Engineer: What surface does this nanobody cover on the UPF0125 protein CMD39_08855 from Pseudomonadota?

Target sequence: MTVEVVCARPDRQDLVTLTLPAGATVADALDQMAGRAPFAALDLAGMPVGVFGDRVARSRPLVHGDRVELYRPLAIDPREARRRRASGRSG

Starting nanobody: QVQLVESGGGVVQAGGSLRLSCAASGSTSNIHRMAWYRQAPGNVRRLVAAITVPLGLTNYEDSVRGRFTISRDNAENTVSLQMNSLKPEDTAIYYCNVELLYPGDEFAEQSWGQGTQVTVSS

Predicted structure:
Amino acid sequence: MTVEVVCARPDRQDLVTLTLPAGATVADALDQMAGRAPFAALDLAGMPVGVFGDRVARSRPLVHGDRVELYRPLAIDPREARRRRASGRSG
Amino acid sequence: QVQLVESGGGVVQAGGSLRLSCAASGSTSNIHRMAWYRQAPGNVRRLVAAITVPLGLTNYEDSVRGRFTISRDNAENTVSLQMNSLKPEDTAIYYCNVELLYPGDEFAEQSWGQGTQVTVSS
Repeated sequence: MTVEVVCARPDRQDLVTLTLPAGATVADALDQMAGRAPFAALDLAGMPVGVFGDRVARSRPLVHGDRVELYRPLAIDPREARRRRASGRSG
Repeated sequence: QVQLVESGGGVVQAGGSLRLSCAASGSTSNIHRMAWYRQAPGNVRRLVAAITVPLGLTNYEDSVRGRFTISRDNAENTVSLQMNSLKPEDTAIYYCNVELLYPGDEFAEQSWGQGTQVTVSS
């Protein structure tokens, strides 16, 4: 089966197409992308995921044509906010 | 709680082979992924290889593809990394990692071993 993994950024969308065996889950798709471009810099284990706009469990089975969406939270880390006031560093 | 014990590290000449092993014990029934990571001096910890449960899907870092083989013993919750054609650049601390996934969870839980040193001399 063929599935897509996408992550939107403020300036672009990264999309990868995967071929997975029958019975593969959201977790299996994310494992295939771990440490690989374009998601190499992302902490995939810590990111919320969805399918068709709904948050899903990582154990959710996939079907052909599913799109797994990685969501980036918009909240600023409180420690990063303190650093920005003191040093101006981004987080 | 899952406990991880790595073994098989050591010193080997370039071109040689080592086999790493990691045994998982404790609450192991929800392990969905077993993996090896490595951290060279001055670098971040990076994925080397992973294998999923129960499908056995593998993911390898490009620099080790064709040289390293990850495998899992279903009955014993043991993951192994066969490392062939070793190069000095493979020198690192190698960490066993498991991800646990409970039904309904949106996030995986991770557990890490303490690491085993692999040193490849030229």

Analyst: It covers a stretch of helix and loops from target Pro21 to Arg36, a patch from Ala45 to Pro48, and the region around Arg55 and Arg58. CDR1 and CDR2 meet the first stretch, and CDR3 reaches the other two. Numbering is sequential along each chain, not by an antibody scheme. All structures and changes in binding here are computed, not measured.

Engineer: The starting design is our template, which any better variant replaces. What does E99F do in CDR3?

Analyst: Predicted binding is sharply reduced, and the variant cannot be placed reliably on the target. Binder Glu99 only grazes target Ala45, so its contacts do not explain the loss.

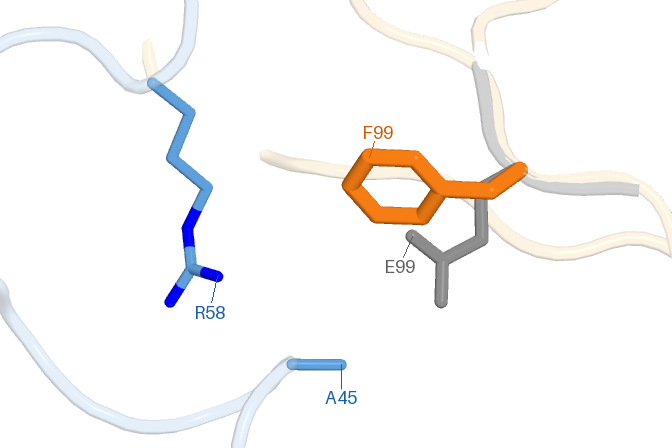
E99F is overlaid on the earlier pose near target Ala45 and Arg58, with the old side chain gray, the new one orange and target residues blue. In every panel, a dashed line is a polar contact in that particular model; a bond that most other predictions lack is treated as absent in the text.

Engineer: What about T58L in CDR2?

Analyst: Predicted binding is improved, and this becomes the template. Binder Leu58 keeps the backbone hydrogen bond that threonine makes to target Gln32, leaving the reason for the gain unclear.

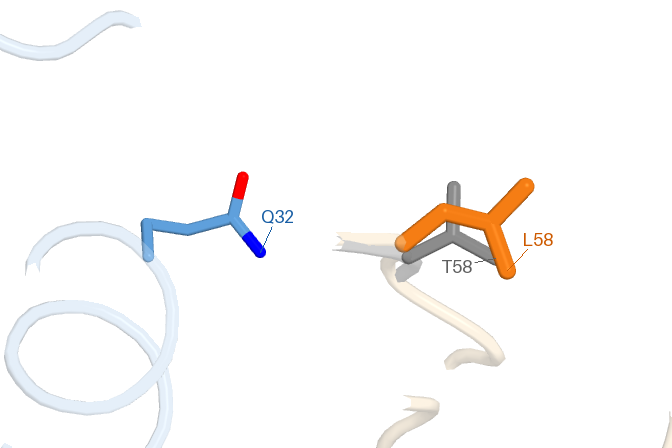
T58L is shown beside target Gln32.

Engineer: And L58F/E106Y/F107N/A108L together?

Analyst: The combination is computed to be highly unfavorable, with no dependable pose. In the template, binder Glu106 forms a salt bridge with target Arg55, Phe107 rests against target Gly46, Met47 and Pro48, and positions 58 and 108 make backbone hydrogen bonds. Losing the charge and the aromatic ring could both matter, but neither is isolated.

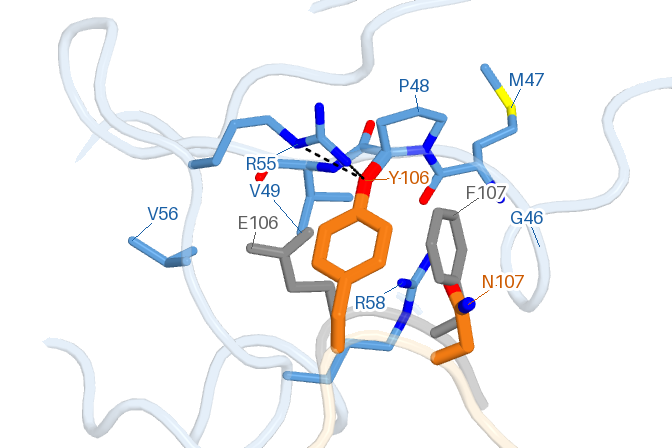
E106Y/F107N is shown near target Gly46, Met47, Pro48, Arg55 and Arg58.

Engineer: How does A108Q fare alone?

Analyst: It reduces predicted binding. Binder Ala108 nestles against target Ala45, their backbones hydrogen-bonded. Glutamine instead touches and hydrogen-bonds to target Arg58, while binder Tyr60 loses its backbone bond to target Arg36. A compact residue may fit this spot better.

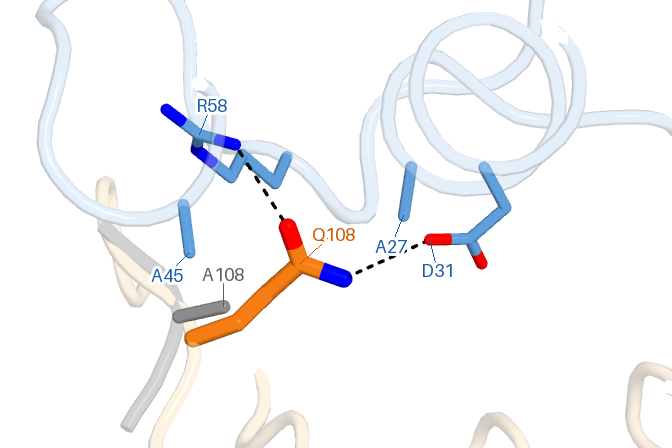
A108Q is shown with target Ala27, Asp31, Ala45 and Arg58.

Engineer: What happens with R33Y in CDR1?

Analyst: Predicted binding is greatly reduced, and the pose becomes uncertain. Binder Arg33 lies against target Asp31 and forms a salt bridge with it. Neutral tyrosine cannot supply that charge pairing, which probably explains the loss.

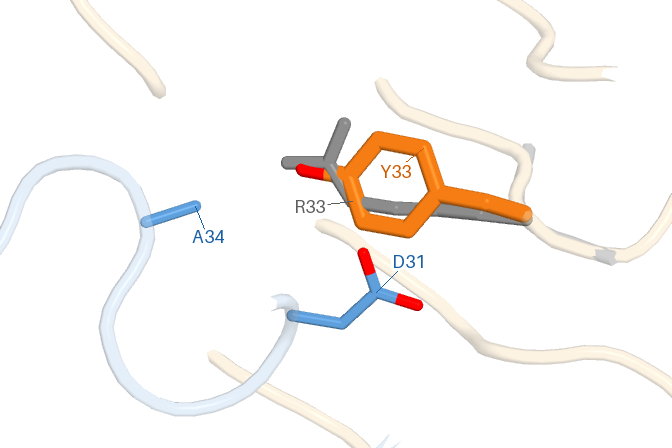
R33Y is overlaid on the earlier pose near target Asp31 and Ala34.

Engineer: And the combination L55I/L101M/G104F/D105P?

Analyst: It is computed to be strongly unfavorable and yields no trustworthy pose. In the template, binder Leu55 touches target Ala24, Leu101 meets target Arg58 and Ser59, Gly104 skims target Ala57 and Ser59, and Asp105 shares a backbone hydrogen bond with target Arg58. Replacing flexible glycine and adding rigid proline might distort CDR3, though no single change can be blamed.

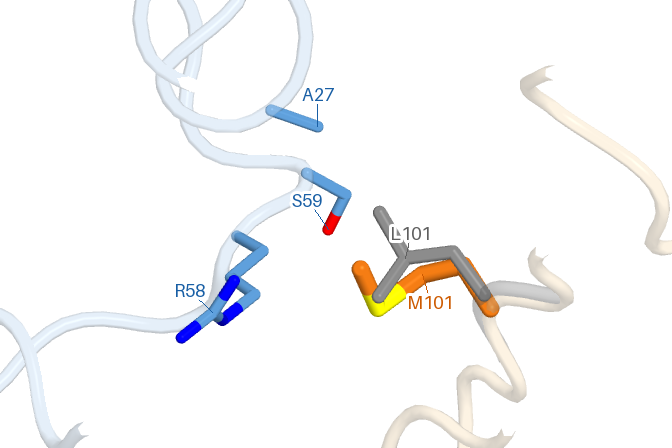
L101M is overlaid on the earlier pose near target Ala27, Arg58 and Ser59.

Engineer: What does L58K do?

Analyst: Predicted binding is reduced. Lysine only brushes target Gln32, losing leucine's backbone hydrogen bond, and the bond from binder Tyr60 to target Arg36 also disappears. The charged side chain may shift this stretch of backbone.

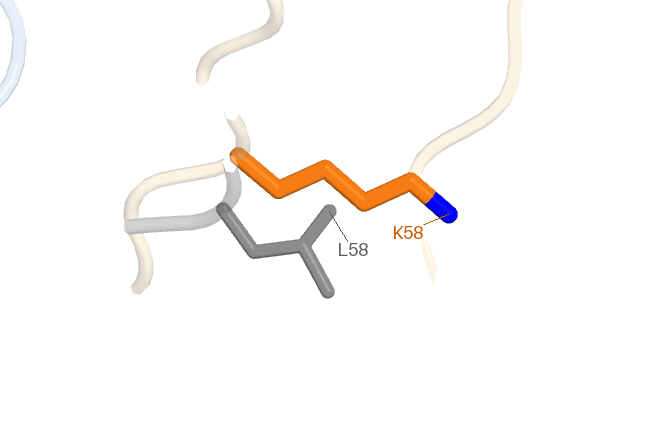
L58K is shown with no target residue close enough to draw.

Engineer: How about L101T in CDR3?

Analyst: Predicted binding is essentially unchanged, so the template keeps leucine. Both side chains sit against target Arg58 and Ser59, suggesting that a smaller, more polar residue can serve here.

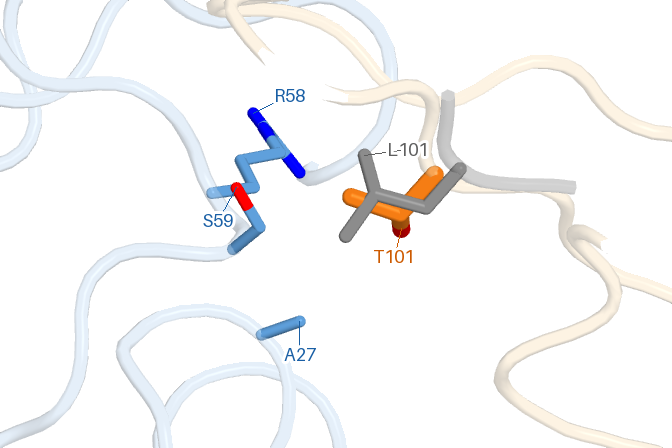
L101T is shown with target Ala27, Arg58 and Ser59.

Engineer: And L55F in CDR2?

Analyst: This is computed to be about neutral and is not kept. The larger ring extends contact from target Ala24 to Pro21 and Gly23. Binder Gly104 gains a backbone hydrogen bond to target Ser59, but binder Ala108 loses its bond to target Ala45, so the effects may cancel.

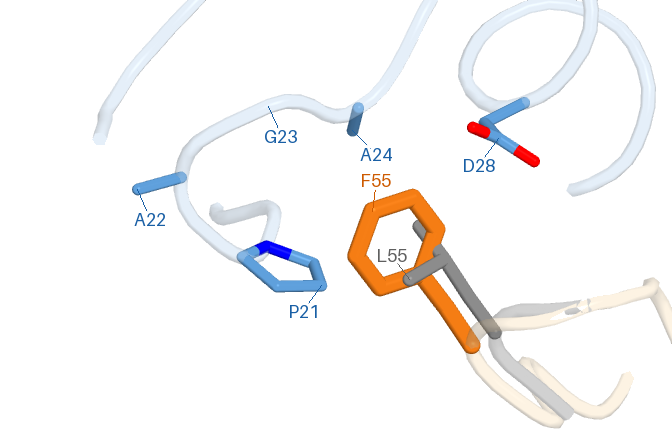
L55F is shown near target Pro21, Gly23, Ala24 and Asp28.

Engineer: What comes of P54R, next door?

Analyst: It improves predicted binding and joins the template. Proline has no lasting target contact, whereas arginine forms a salt bridge with target Asp28 and hydrogen-bonds to the backbone of target Gly23. Its reach and positive charge seem to outweigh a lost contact between binder Asn59 and target Arg36.

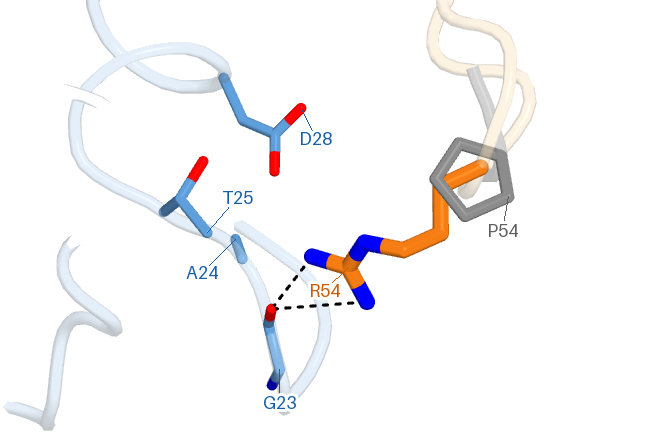
P54R is shown with target Gly23, Ala24, Thr25 and Asp28.

Engineer: What about N59D?

Analyst: Predicted binding is severely reduced, with no reliable placement. Binder Asn59 hydrogen-bonds to the backbone of target Asp31 and Ala34. Aspartate has a similar shape but lacks the amide donor, and its negative charge probably suits those backbone oxygens poorly.

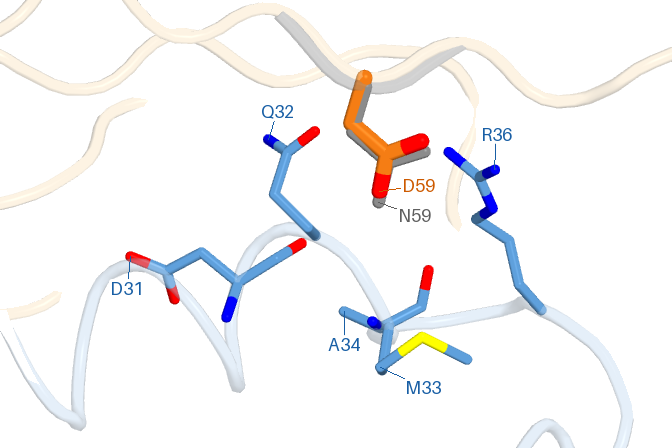
N59D is overlaid on the earlier pose near target Asp31, Gln32, Ala34 and Arg36.

Engineer: How does R54Y compare with the template?

Analyst: It is computed to be unfavorable. Tyrosine keeps neither arginine's salt bridge with target Asp28 nor its bond to target Gly23, and finds no stable partner. Size alone appears insufficient here.

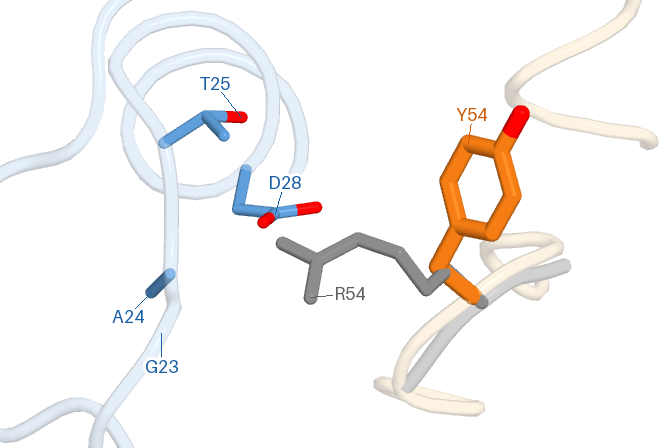
R54Y is shown with target Gly23, Ala24, Thr25 and Asp28.

Engineer: And L55N?

Analyst: Predicted binding is reduced. Asparagine trades leucine's contact with target Ala24 for a hydrogen bond to target Asp28. Binder Leu47 also gains contact with target Gly35, and binder Asn59 a bond to target Arg36. Since leucine and phenylalanine both do better, nonpolar cover over Ala24 seems worth more than these additions.

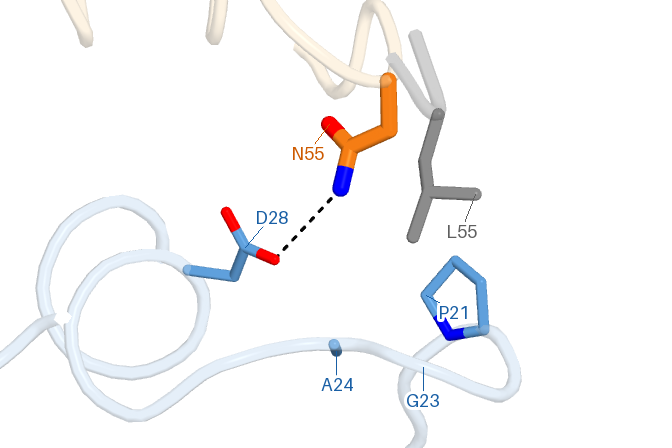
L55N is shown with target Pro21, Gly23, Ala24 and Asp28.

Engineer: What does R54E/G104F/F107L/A108W do?

Analyst: The set is computed to be very unfavorable, leaving the pose unresolved. It reverses the charge facing target Asp28, removes the ring against target Met47 and Pro48, and adds bulk where small residues approach target Ser59 and Ala45. Any of these could contribute.

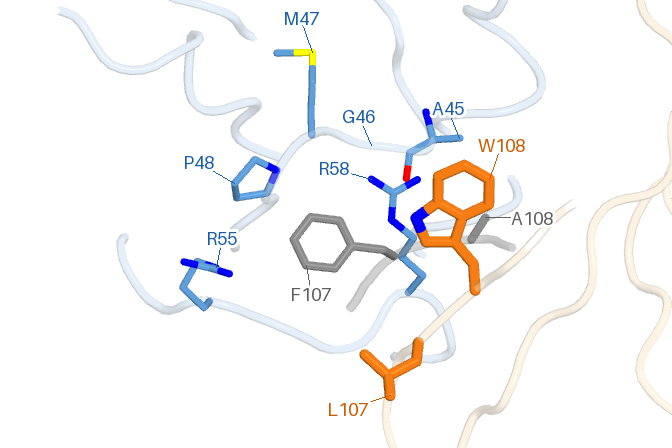
F107L/A108W is overlaid on the earlier pose near target Ala45, Met47, Pro48, Arg55 and Arg58.

Engineer: And Y102L/D105R/A108P/E109R, all in CDR3?

Analyst: Predicted binding is improved, and all four enter the template. Binder Pro108 gives up alanine's backbone hydrogen bond to target Ala45 but fits against Ala45 and Arg58. Binder position 105 loses its backbone bond to target Arg58, and Gln110 its contact with target Ala45. Binder Leu102, Arg105 and Arg109 have no persistent target partners. Proline may steady the loop, or the added positive charge may help, but the credit cannot be divided.

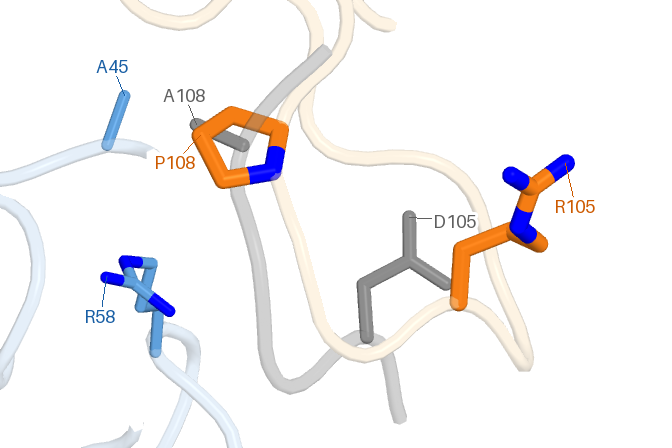
A108P/D105R is shown with target Ala45 and Arg58.

Engineer: How does H32V/R54K/L55F/F107N fare?

Analyst: It brings a large reduction in predicted binding and no credible pose. In the template, binder His32 touches target Ala27, Asp28 and Asp31 and hydrogen-bonds to Asp31, a bond valine's side chain cannot make. The arginine facing target Asp28 and the ring against target Met47 go too. L55F alone is about neutral in an earlier template, so suspicion falls on the other three.

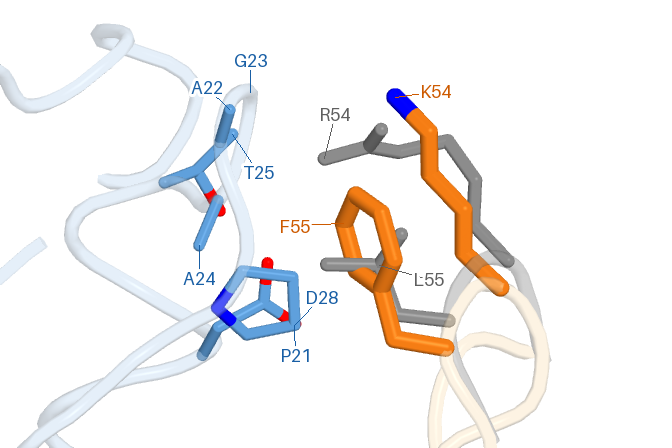
L55F/R54K is shown near target Pro21, Gly23, Ala24 and Asp28.

Engineer: What does E99F do on this template?

Analyst: It is computed to be unfavorable, though less so than on the starting design. Phenylalanine removes a negative charge near target Asp31 and leans on target Ala45, but binder His32 loses contact with target Asp28. Glutamate may help organize the binder's loops, although the contacts do not establish that.

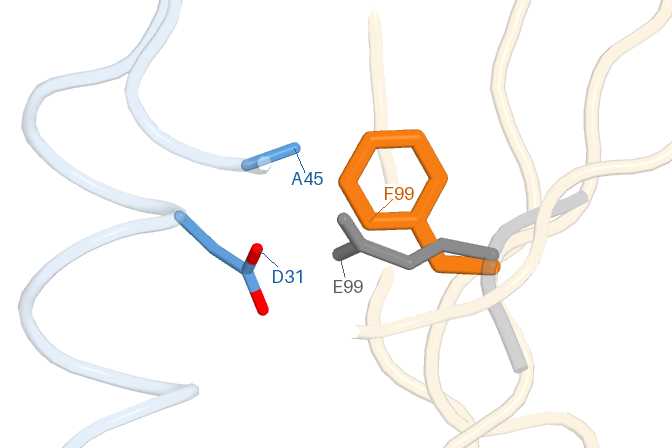
E99F is shown with target Asp31 and Ala45.

Engineer: Which design is best overall?

Analyst: The one carrying P54R/T58L/Y102L/D105R/A108P/E109R. Its predicted binding is greatly improved over the start, with moderate confidence in the modelled interface.

Final sequence: QVQLVESGGGVVQAGGSLRLSCAASGSTSNIHRMAWYRQAPGNVRRLVAAITVRLGLLNYEDSVRGRFTISRDNAENTVSLQMNSLKPEDTAIYYCNVELLLPGREFPRQSWGQGTQVTVSS

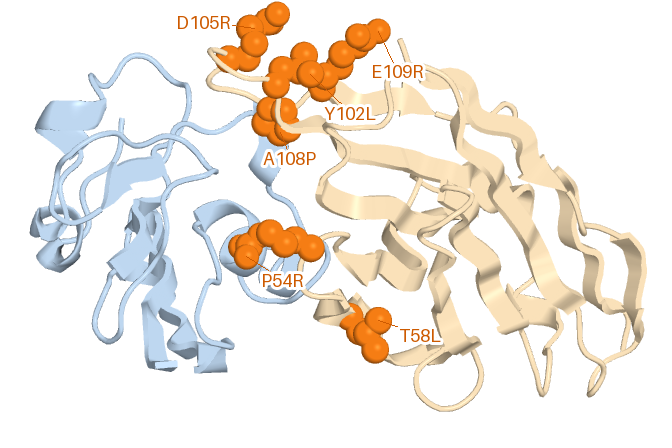
The final complex shows the target in pale blue, the binder in pale orange and side chains that differ from the start as orange spheres.

Engineer: So what does this target want from a binder?

Analyst: The predictions favor arginines at binder positions 33 and 54, facing target Asp31 and Asp28, and an amide donor at 59 for the target backbone. They favor a nonpolar residue at 55 over target Ala24, leucine at 58, and glutamate rather than phenylalanine at 99. Position 101 accepts leucine or threonine.

Less firmly, since the evidence comes from combined changes, they favor binder His32 beside the target's aspartates, Glu106 facing target Arg55, Phe107 against target Gly46 to Pro48, and compact proline at 108 beside target Ala45. They argue against tyrosine at 33 or 54, asparagine at 55, lysine at 58, aspartate at 59 and glutamine at 108, even where the substitute adds a hydrogen bond.